# Mutating a minibinder against molybdenum cofactor biosynthesis protein C

The target was molybdenum cofactor biosynthesis protein C from Bacillaceae, possibly a single domain of it: MRRRQEVDHSGFIDISSMNAIKQHAYAKSSVQIDKELYENLQNGDLRHKQILENARFAGIMAAKNTSILLPNSHPKELTYIAIQFNWEVNSGSWDLIIEVEVKAKHPLPIHTEAMAAASIAALTVYDLCQHDALSIVLGPTYLSRKGNQRA

The starting design was a 65-residue minibinder: SEVEEARRILDDIVNGPYTKEEKQERGQALKEMLTSLVEREHDQEKLREMAAIFRRASDLAAGLN

Backbone model:
Amino acid sequence: MRRRQEVDHSGFIDISSMNAIKQHAYAKSSVQIDKELYENLQNGDLRHKQILENARFAGIMAAKNTSILLPNSHPKELTYIAIQFNWEVNSGSWDLIIEVEVKAKHPLPIHTEAMAAASIAALTVYDLCQHDALSIVLGPTYLSRKGNQRA
Amino acid sequence: SEVEEARRILDDIVNGPYTKEEKQERGQALKEMLTSLVEREHDQEKLREMAAIFRRASDLAAGLN
Repeated sequence: MRRRQEVDHSGFIDISSMNAIKQHAYAKSSVQIDKELYENLQNGDLRHKQILENARFAGIMAAKNTSILLPNSHPKELTYIAIQFNWEVNSGSWDLIIEVEVKAKHPLPIHTEAMAAASIAALTVYDLCQHDALSIVLGPTYLSRKGNQRA
Repeated sequence: SEVEEARRILDDIVNGPYTKEEKQERGQALKEMLTSLVEREHDQEKLREMAAIFRRASDLAAGLN
């Protein structure tokens, strides 16, 4: 007779018998803007700096509050978070690339924390720029494979 | 505490004899300080207080009253 299956793929996972391990996660998102806004930001250094600083702060807050926002998420004490911004300019596109790295010692992965940070940082850029652009598009948020993804 | 220090800095910017440009610069510096502090803070109540200060500093840095 088989005992009760331990795994519950829904809801709040029971971690009471699990050991904390090093958790790493990398996530990316992006914000596509129009040329005119991009050029105005490059000429207005202070505004550009303020947008990025607000987005960084909001991203950090989102990562740290993920368990409040996602009802099945455990509280996790992040030991490291870094958010980097880079422009990618191609023919016909002006994209702000948002890259997040998070670390914790915890039984469960910190994927949602990394992605929450990237998503909310992107949303913050949208919020601060929405009245000054013809078009702003939030890109996908996803786990990055190019950073250190090994646990 | 670091939160109390950040509050005092905000109060000085708001009430002090600074030009608009000086308030913007000091507001931006306070935002950078808060971002560094929030990276290390784990207490939810302190995080909430830091976010409130950050919002006020952001208004100042943007040239708002």

The site was a largely helical face of the target, where F57, I60 and M61 formed a hydrophobic patch, with Q50, E53, N54 and R56 toward one end and K64 toward the other. The binder laid helices 2 and 3 across this face, and the loop between them reached target E77.

Every structure here, and every gain, loss or tie, was computed rather than measured. Each candidate was made from the best design so far, called the reference, and compared with it. All mutations were in the binder.

## Q44->E + A62->H

Following Q44->E + A62->H, the complex was predicted to be far less stable. In helix 3, binder Q44 had hydrogen-bonded to the backbone of target K64, whereas glutamate only grazed target I68. At position 62, alanine and histidine both stayed at the fringe of the interface. A carboxylate cannot donate a hydrogen bond as an amide can, which may explain the loss, although the two mutations were not separated.

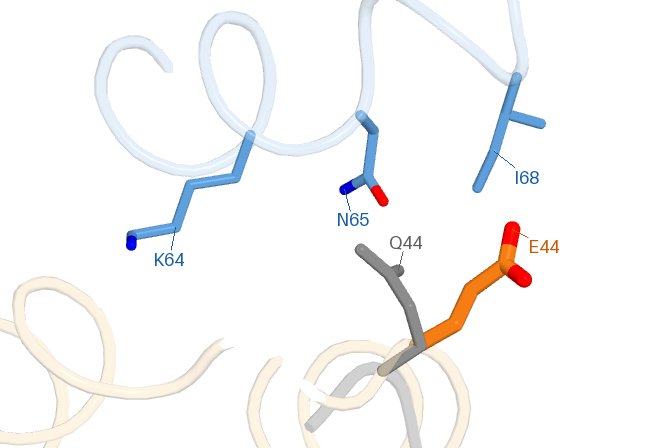
Q44->E beside target K64, N65 and I68, with the old side chain gray, the new one orange and target residues blue. In every panel, a dashed line is a polar contact in that particular model; a bond that most other predictions lack is treated as absent in the text.

## T35->H

With T35->H, the complex showed essentially unchanged predicted binding. The helix 2 threonine had hydrogen-bonded to target E53 and rested against E53 and R56. Histidine kept both neighbors, bonded to the E53 backbone and reached target F57. Losses elsewhere, including the bond from binder S58 to target N54, may have offset that extra contact. The reference kept threonine.

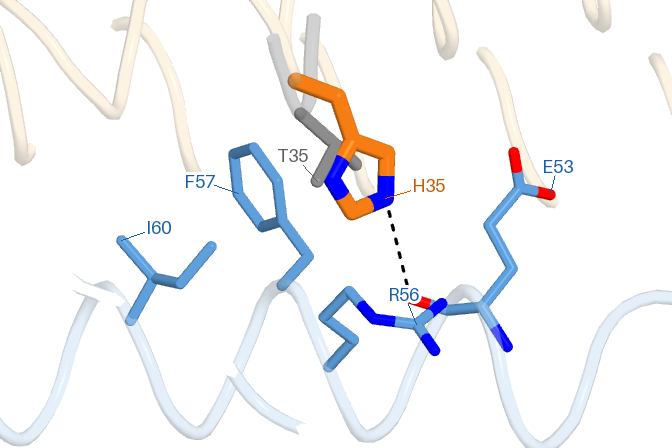
T35->H among target E53, R56, F57 and I60.

## A51->F + F54->D

For A51->F + F54->D, the prediction was much weaker binding than the reference. Both original helix 3 residues had lain against target F57, with binder F54 also meeting target E53 and N54. The candidate could not be placed reliably, so its contacts were unknown. Crowding at position 51 was plausible, as was the cost of trading an aromatic ring for a carboxylate near target E53.

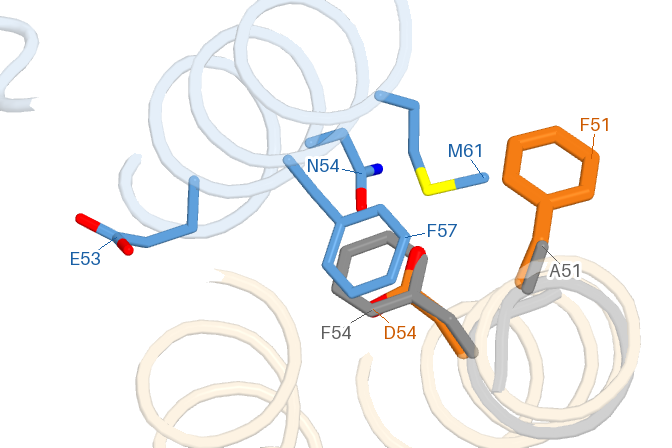
A51->F + F54->D with target E53, N54, F57 and M61.

## Q28->M + F54->Y

After Q28->M + F54->Y, the modelled complex was more stable, and this candidate became the reference. In helix 2, glutamine 28 had only brushed the target, but methionine settled against target L46 and Q50, and binder Q24 also met L46. Tyrosine 54 kept contact with target F57 and hydrogen-bonded to target N54, while giving up the packing against E53. Either the added nonpolar contact or the new hydrogen bond could have helped.

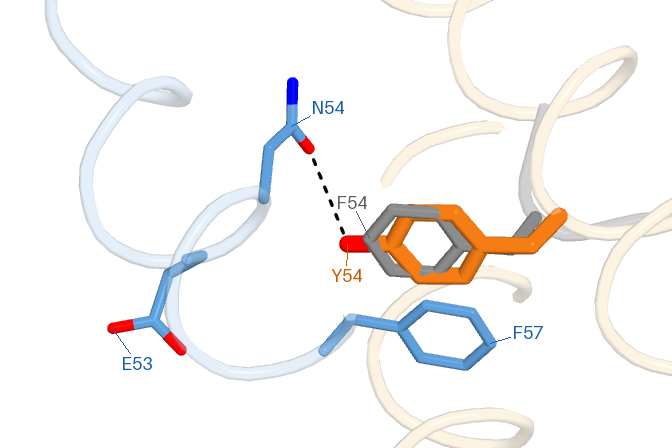
F54->Y beside target E53, N54 and F57.

## V38->A + Y54->F

Following V38->A + Y54->F, the complex showed improved predicted binding. Late in helix 2, valine 38 had touched target F57, I60 and M61. Alanine kept only F57, along with the backbone hydrogen bond to target K64. The restored phenylalanine again lay across target E53, N54 and F57, and binder M28 extended its contacts to target K49 and E53.

A smaller residue at 38 may have let the helices seat differently, though its share was not isolated. The new reference differed from the start by Q28->M + V38->A.

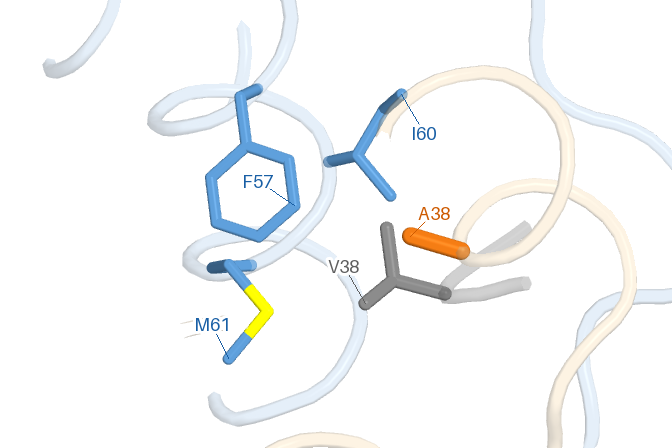
V38->A facing target F57, I60 and M61.

## T35->K + A61->Y

The prediction for T35->K + A61->Y was weakened binding. Lysine gave up threonine's hydrogen bond to target E53 and brought a positive charge close to target R56. Near the end of helix 3, tyrosine 61 replaced a backbone bond to target Q50 with packing against target L46 and Q50, while binder M28 lost most of its contacts. Charge repulsion and competition for methionine's surface were both reasonable suspects.

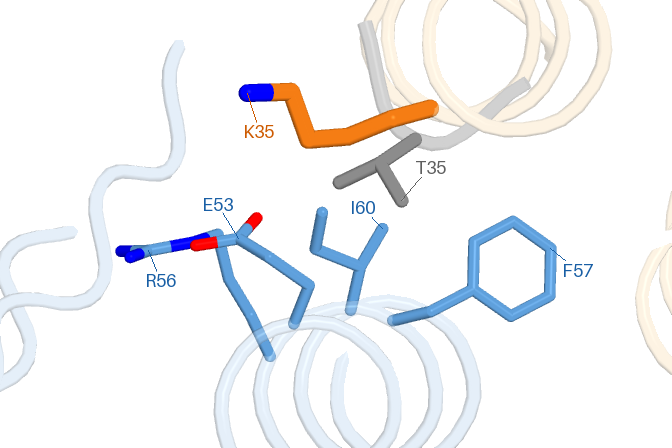
T35->K among target E53, R56, F57 and I60.

## K31->I + A61->H

With K31->I + A61->H, the complex was computed to be less stable. In helix 2, lysine 31 had hydrogen-bonded to target N54, whereas isoleucine leaned on target E53. Histidine 61 bonded to and packed against target Q50, previously held by the alanine's backbone. Farther away, binder H42 lost its hydrogen bond to target E77, and binder F54 its contact with target E53. That suggested a shifted fit, attributable to neither mutation alone.

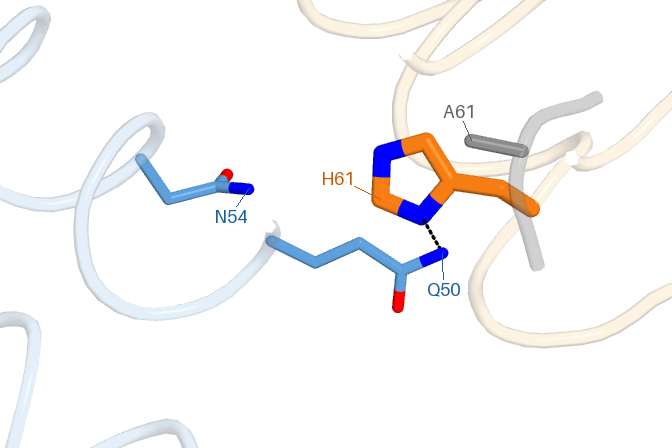
A61->H beside target Q50 and N54.

## M28->L + F54->K

Following M28->L + F54->K, predicted binding was severely impaired. Methionine had spanned target L46, K49, Q50 and E53, and phenylalanine had covered target F57, but no dependable arrangement emerged for their replacements. Putting a charge in place of the central ring seemed the likelier cause, though leucine could not be cleared.

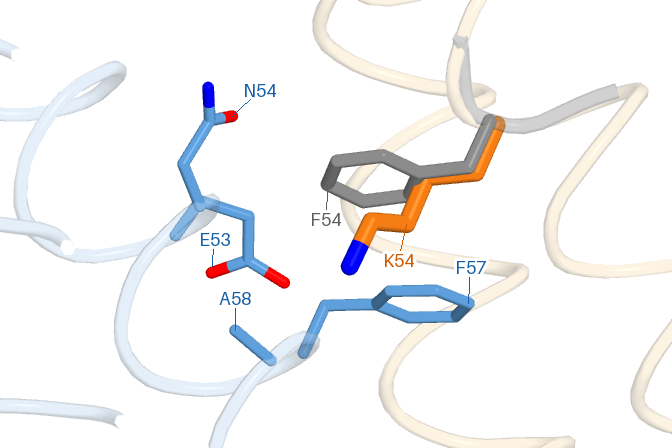
F54->K, laid onto the earlier design's pose, with target E53, N54, F57 and A58.

## E41->W + A61->N

For E41->W + A61->N, computed binding was far weaker than the reference. Tryptophan in the loop retained glutamate's backbone hydrogen bond to target K64. Asparagine likewise kept alanine's backbone bond to target Q50 and added some packing there. The contacts did not explain so large a loss.

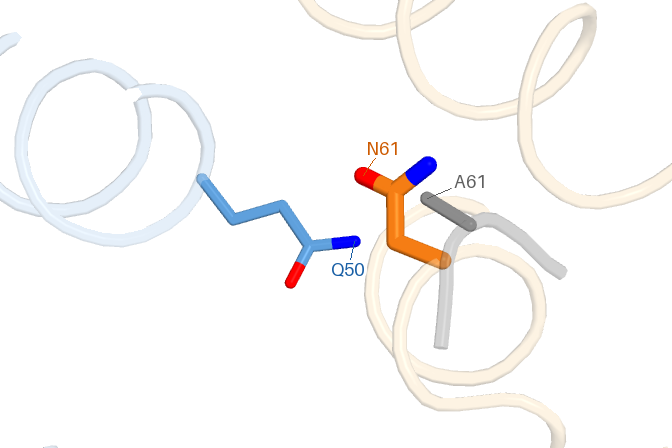
A61->N next to target Q50.

## L34->E + E41->D

After L34->E + E41->D, the complex was expected to be much less stable. Leucine 34 in helix 2 had only skimmed target F57, and residue 41 had held target K64 through its backbone. The candidate's position on the target was uncertain. A carboxylate beside the hydrophobic patch could have been costly, but so could a disturbance of the binder's own fold or loop.

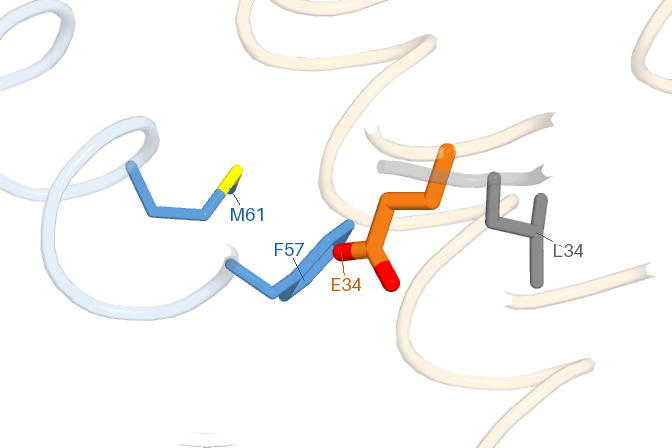
L34->E, laid onto the earlier design's pose, near target F57 and M61.

## E39->L + A51->V

With E39->L + A51->V, the complex showed impaired predicted binding. At the end of helix 2, leucine reproduced glutamate's packing against target I60 and I81 and its backbone bond to target K64. Valine 51 kept alanine's contact with target F57 and added target M61. Its branched side chain may have been too bulky there, or less suited to the helix, but this pair alone could not settle that.

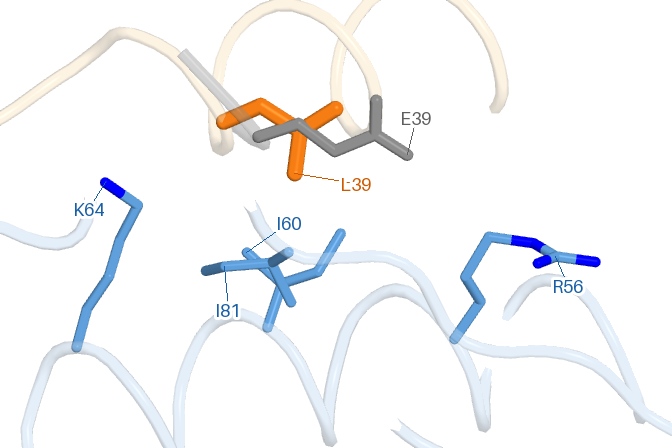
E39->L with target R56, I60, K64 and I81.

## K31->M

The prediction for K31->M was improved binding, and this candidate became the reference. Lysine's hydrogen bond to target N54 gave way to methionine packing against target Q50 and E53. Binder Q24 regained target L46, and binder S58 bonded to target Q50 as the backbone bond from binder A61 disappeared. Glutamine and glutamate have nonpolar stems, and covering them with a flexible, uncharged chain was probably worth more than the lysine's bond.

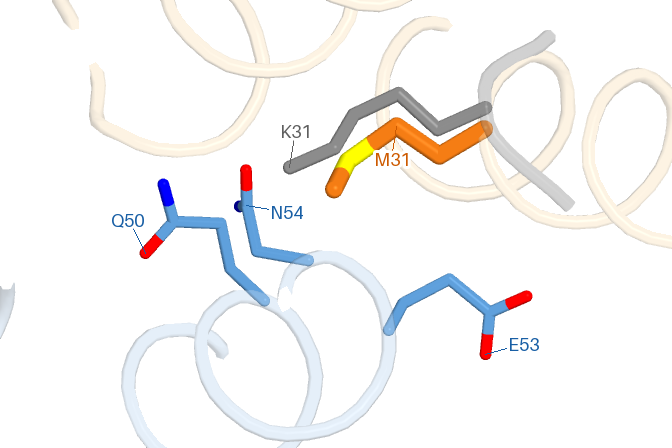
K31->M beside target Q50, E53 and N54.

## F54->W

Following F54->W, the modelled complex was far less stable. Tryptophan kept phenylalanine's contacts with target E53, N54 and F57 and even added a hydrogen bond to N54. However, binder A51 lost contact with target F57. The larger ring probably propped helix 3 away from the patch, at a cost the extra bond could not repay.

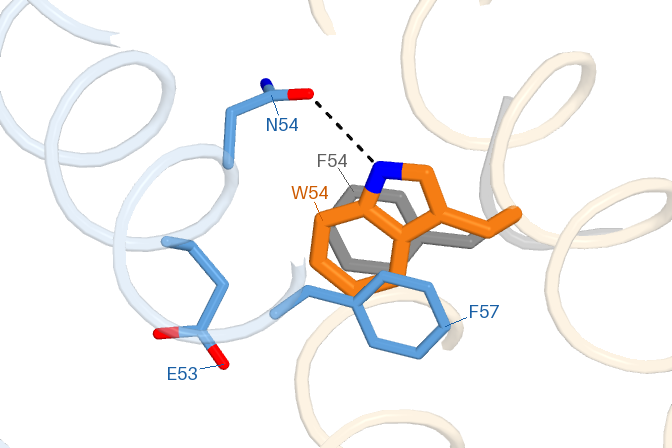
F54->W against target E53, N54 and F57.

## M28->E + F54->W

After M28->E + F54->W, predicted binding was greatly impaired. Glutamate exchanged methionine's broad packing for a salt bridge with target K49. Binder Q24 came away from target L46, and binder M31 from target Q50 and E53. Tryptophan made the same contacts as before. Since it had already been very costly alone, glutamate's own effect was unclear, but the salt bridge brought no rescue.

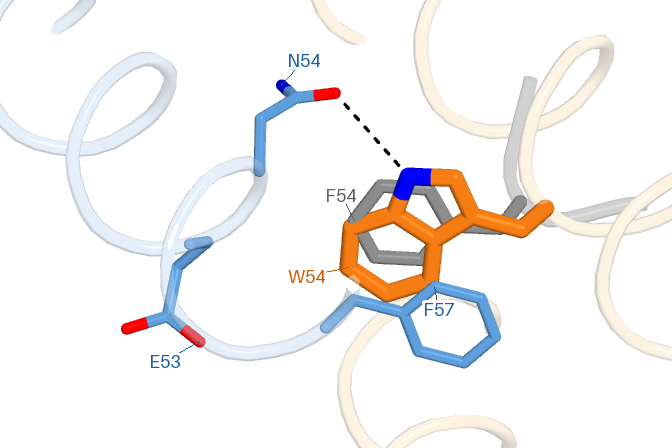
F54->W in the double mutant, with target E53, N54 and F57.

## M28->Y

For M28->Y, computed binding was about level with the reference. Tyrosine covered the same target residues as methionine, namely L46, K49, Q50 and E53, and binder M31 additionally touched target N54. This end of the site apparently accommodated a ring as readily as a flexible chain. Methionine was retained.

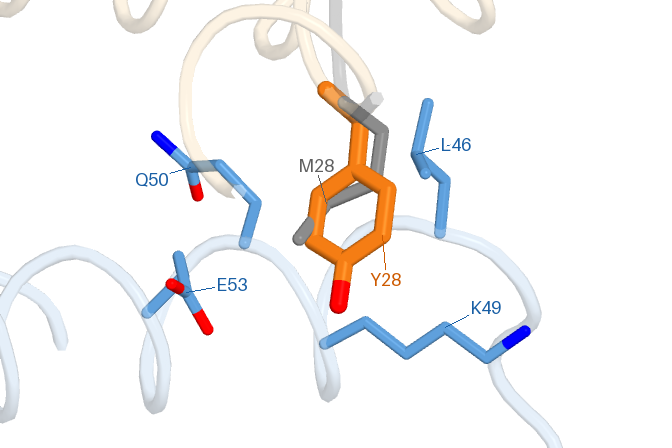
M28->Y over target L46, K49, Q50 and E53.

## R26->K + E39->L

With R26->K + E39->L, the complex was predicted to be about equally stable, and the reference stood. Neither residue at position 26 in helix 2 engaged the target consistently. Leucine 39 again matched glutamate's contacts with target I60, K64 and I81. Its tolerance here pointed toward A51->V as the earlier liability, although the backgrounds differed.

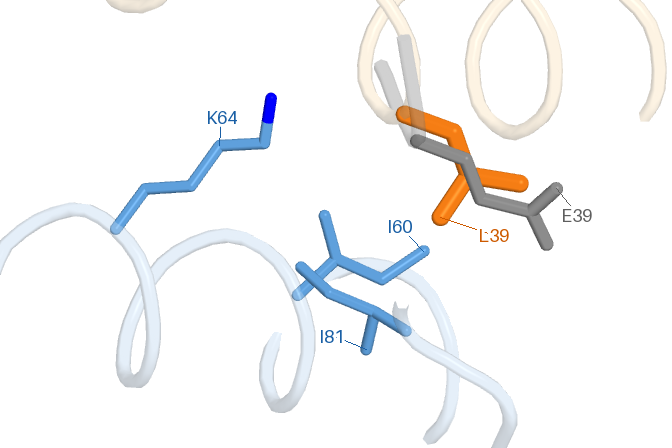
E39->L beside target I60, K64 and I81.

## The best design and what the target wanted

The best design carried Q28->M + K31->M + V38->A and ranked far above the start, with a confidently predicted interface: SEVEEARRILDDIVNGPYTKEEKQERGMALMEMLTSLAEREHDQEKLREMAAIFRRASDLAAGLN

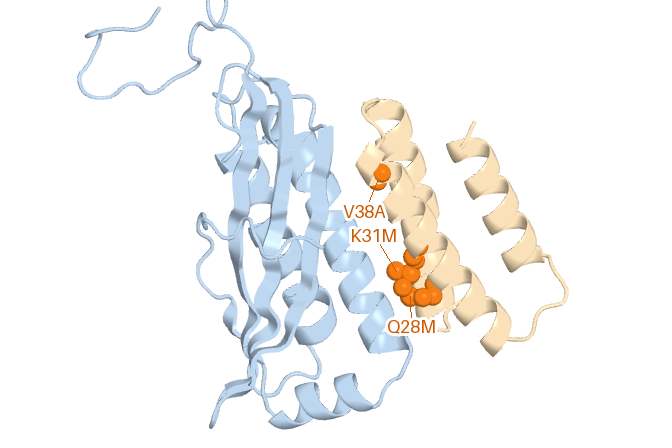
The whole final complex, with the target pale blue, the binder pale orange and side chains that differ from the start as orange spheres.

The predictions favored a close nonpolar fit around target F57, made by phenylalanine at binder position 54 and small residues at 38 and 51, though neither alanine was tested alone. Binder L47 continued that surface over target M61 and K64. Toward target L46, Q50 and E53, they favored sizeable uncharged side chains: methionine or tyrosine at binder 28, and methionine at 31.

Polar contacts framed this core. Binder T35 hydrogen-bonded to target E53, with histidine an acceptable substitute, while binder E32 paired with target K49 and binder S58 bonded to target Q50 and N54. At the other end, the backbones of binder 38, 39 and 41 held target K64, binder Q44 bonded to that lysine's backbone, and binder H42 engaged target E77.

The clearest thing to avoid was tryptophan at binder 54. Paired mutations also cautioned, less directly, against charge at 54, lysine at 35, glutamate at 34 or 44, extra bulk at 51 or 61, and replacing binder E41. Overall, the predictions favored side chains sized to the surface, and an added hydrogen bond or salt bridge did not make up for lost packing around target F57 and L46.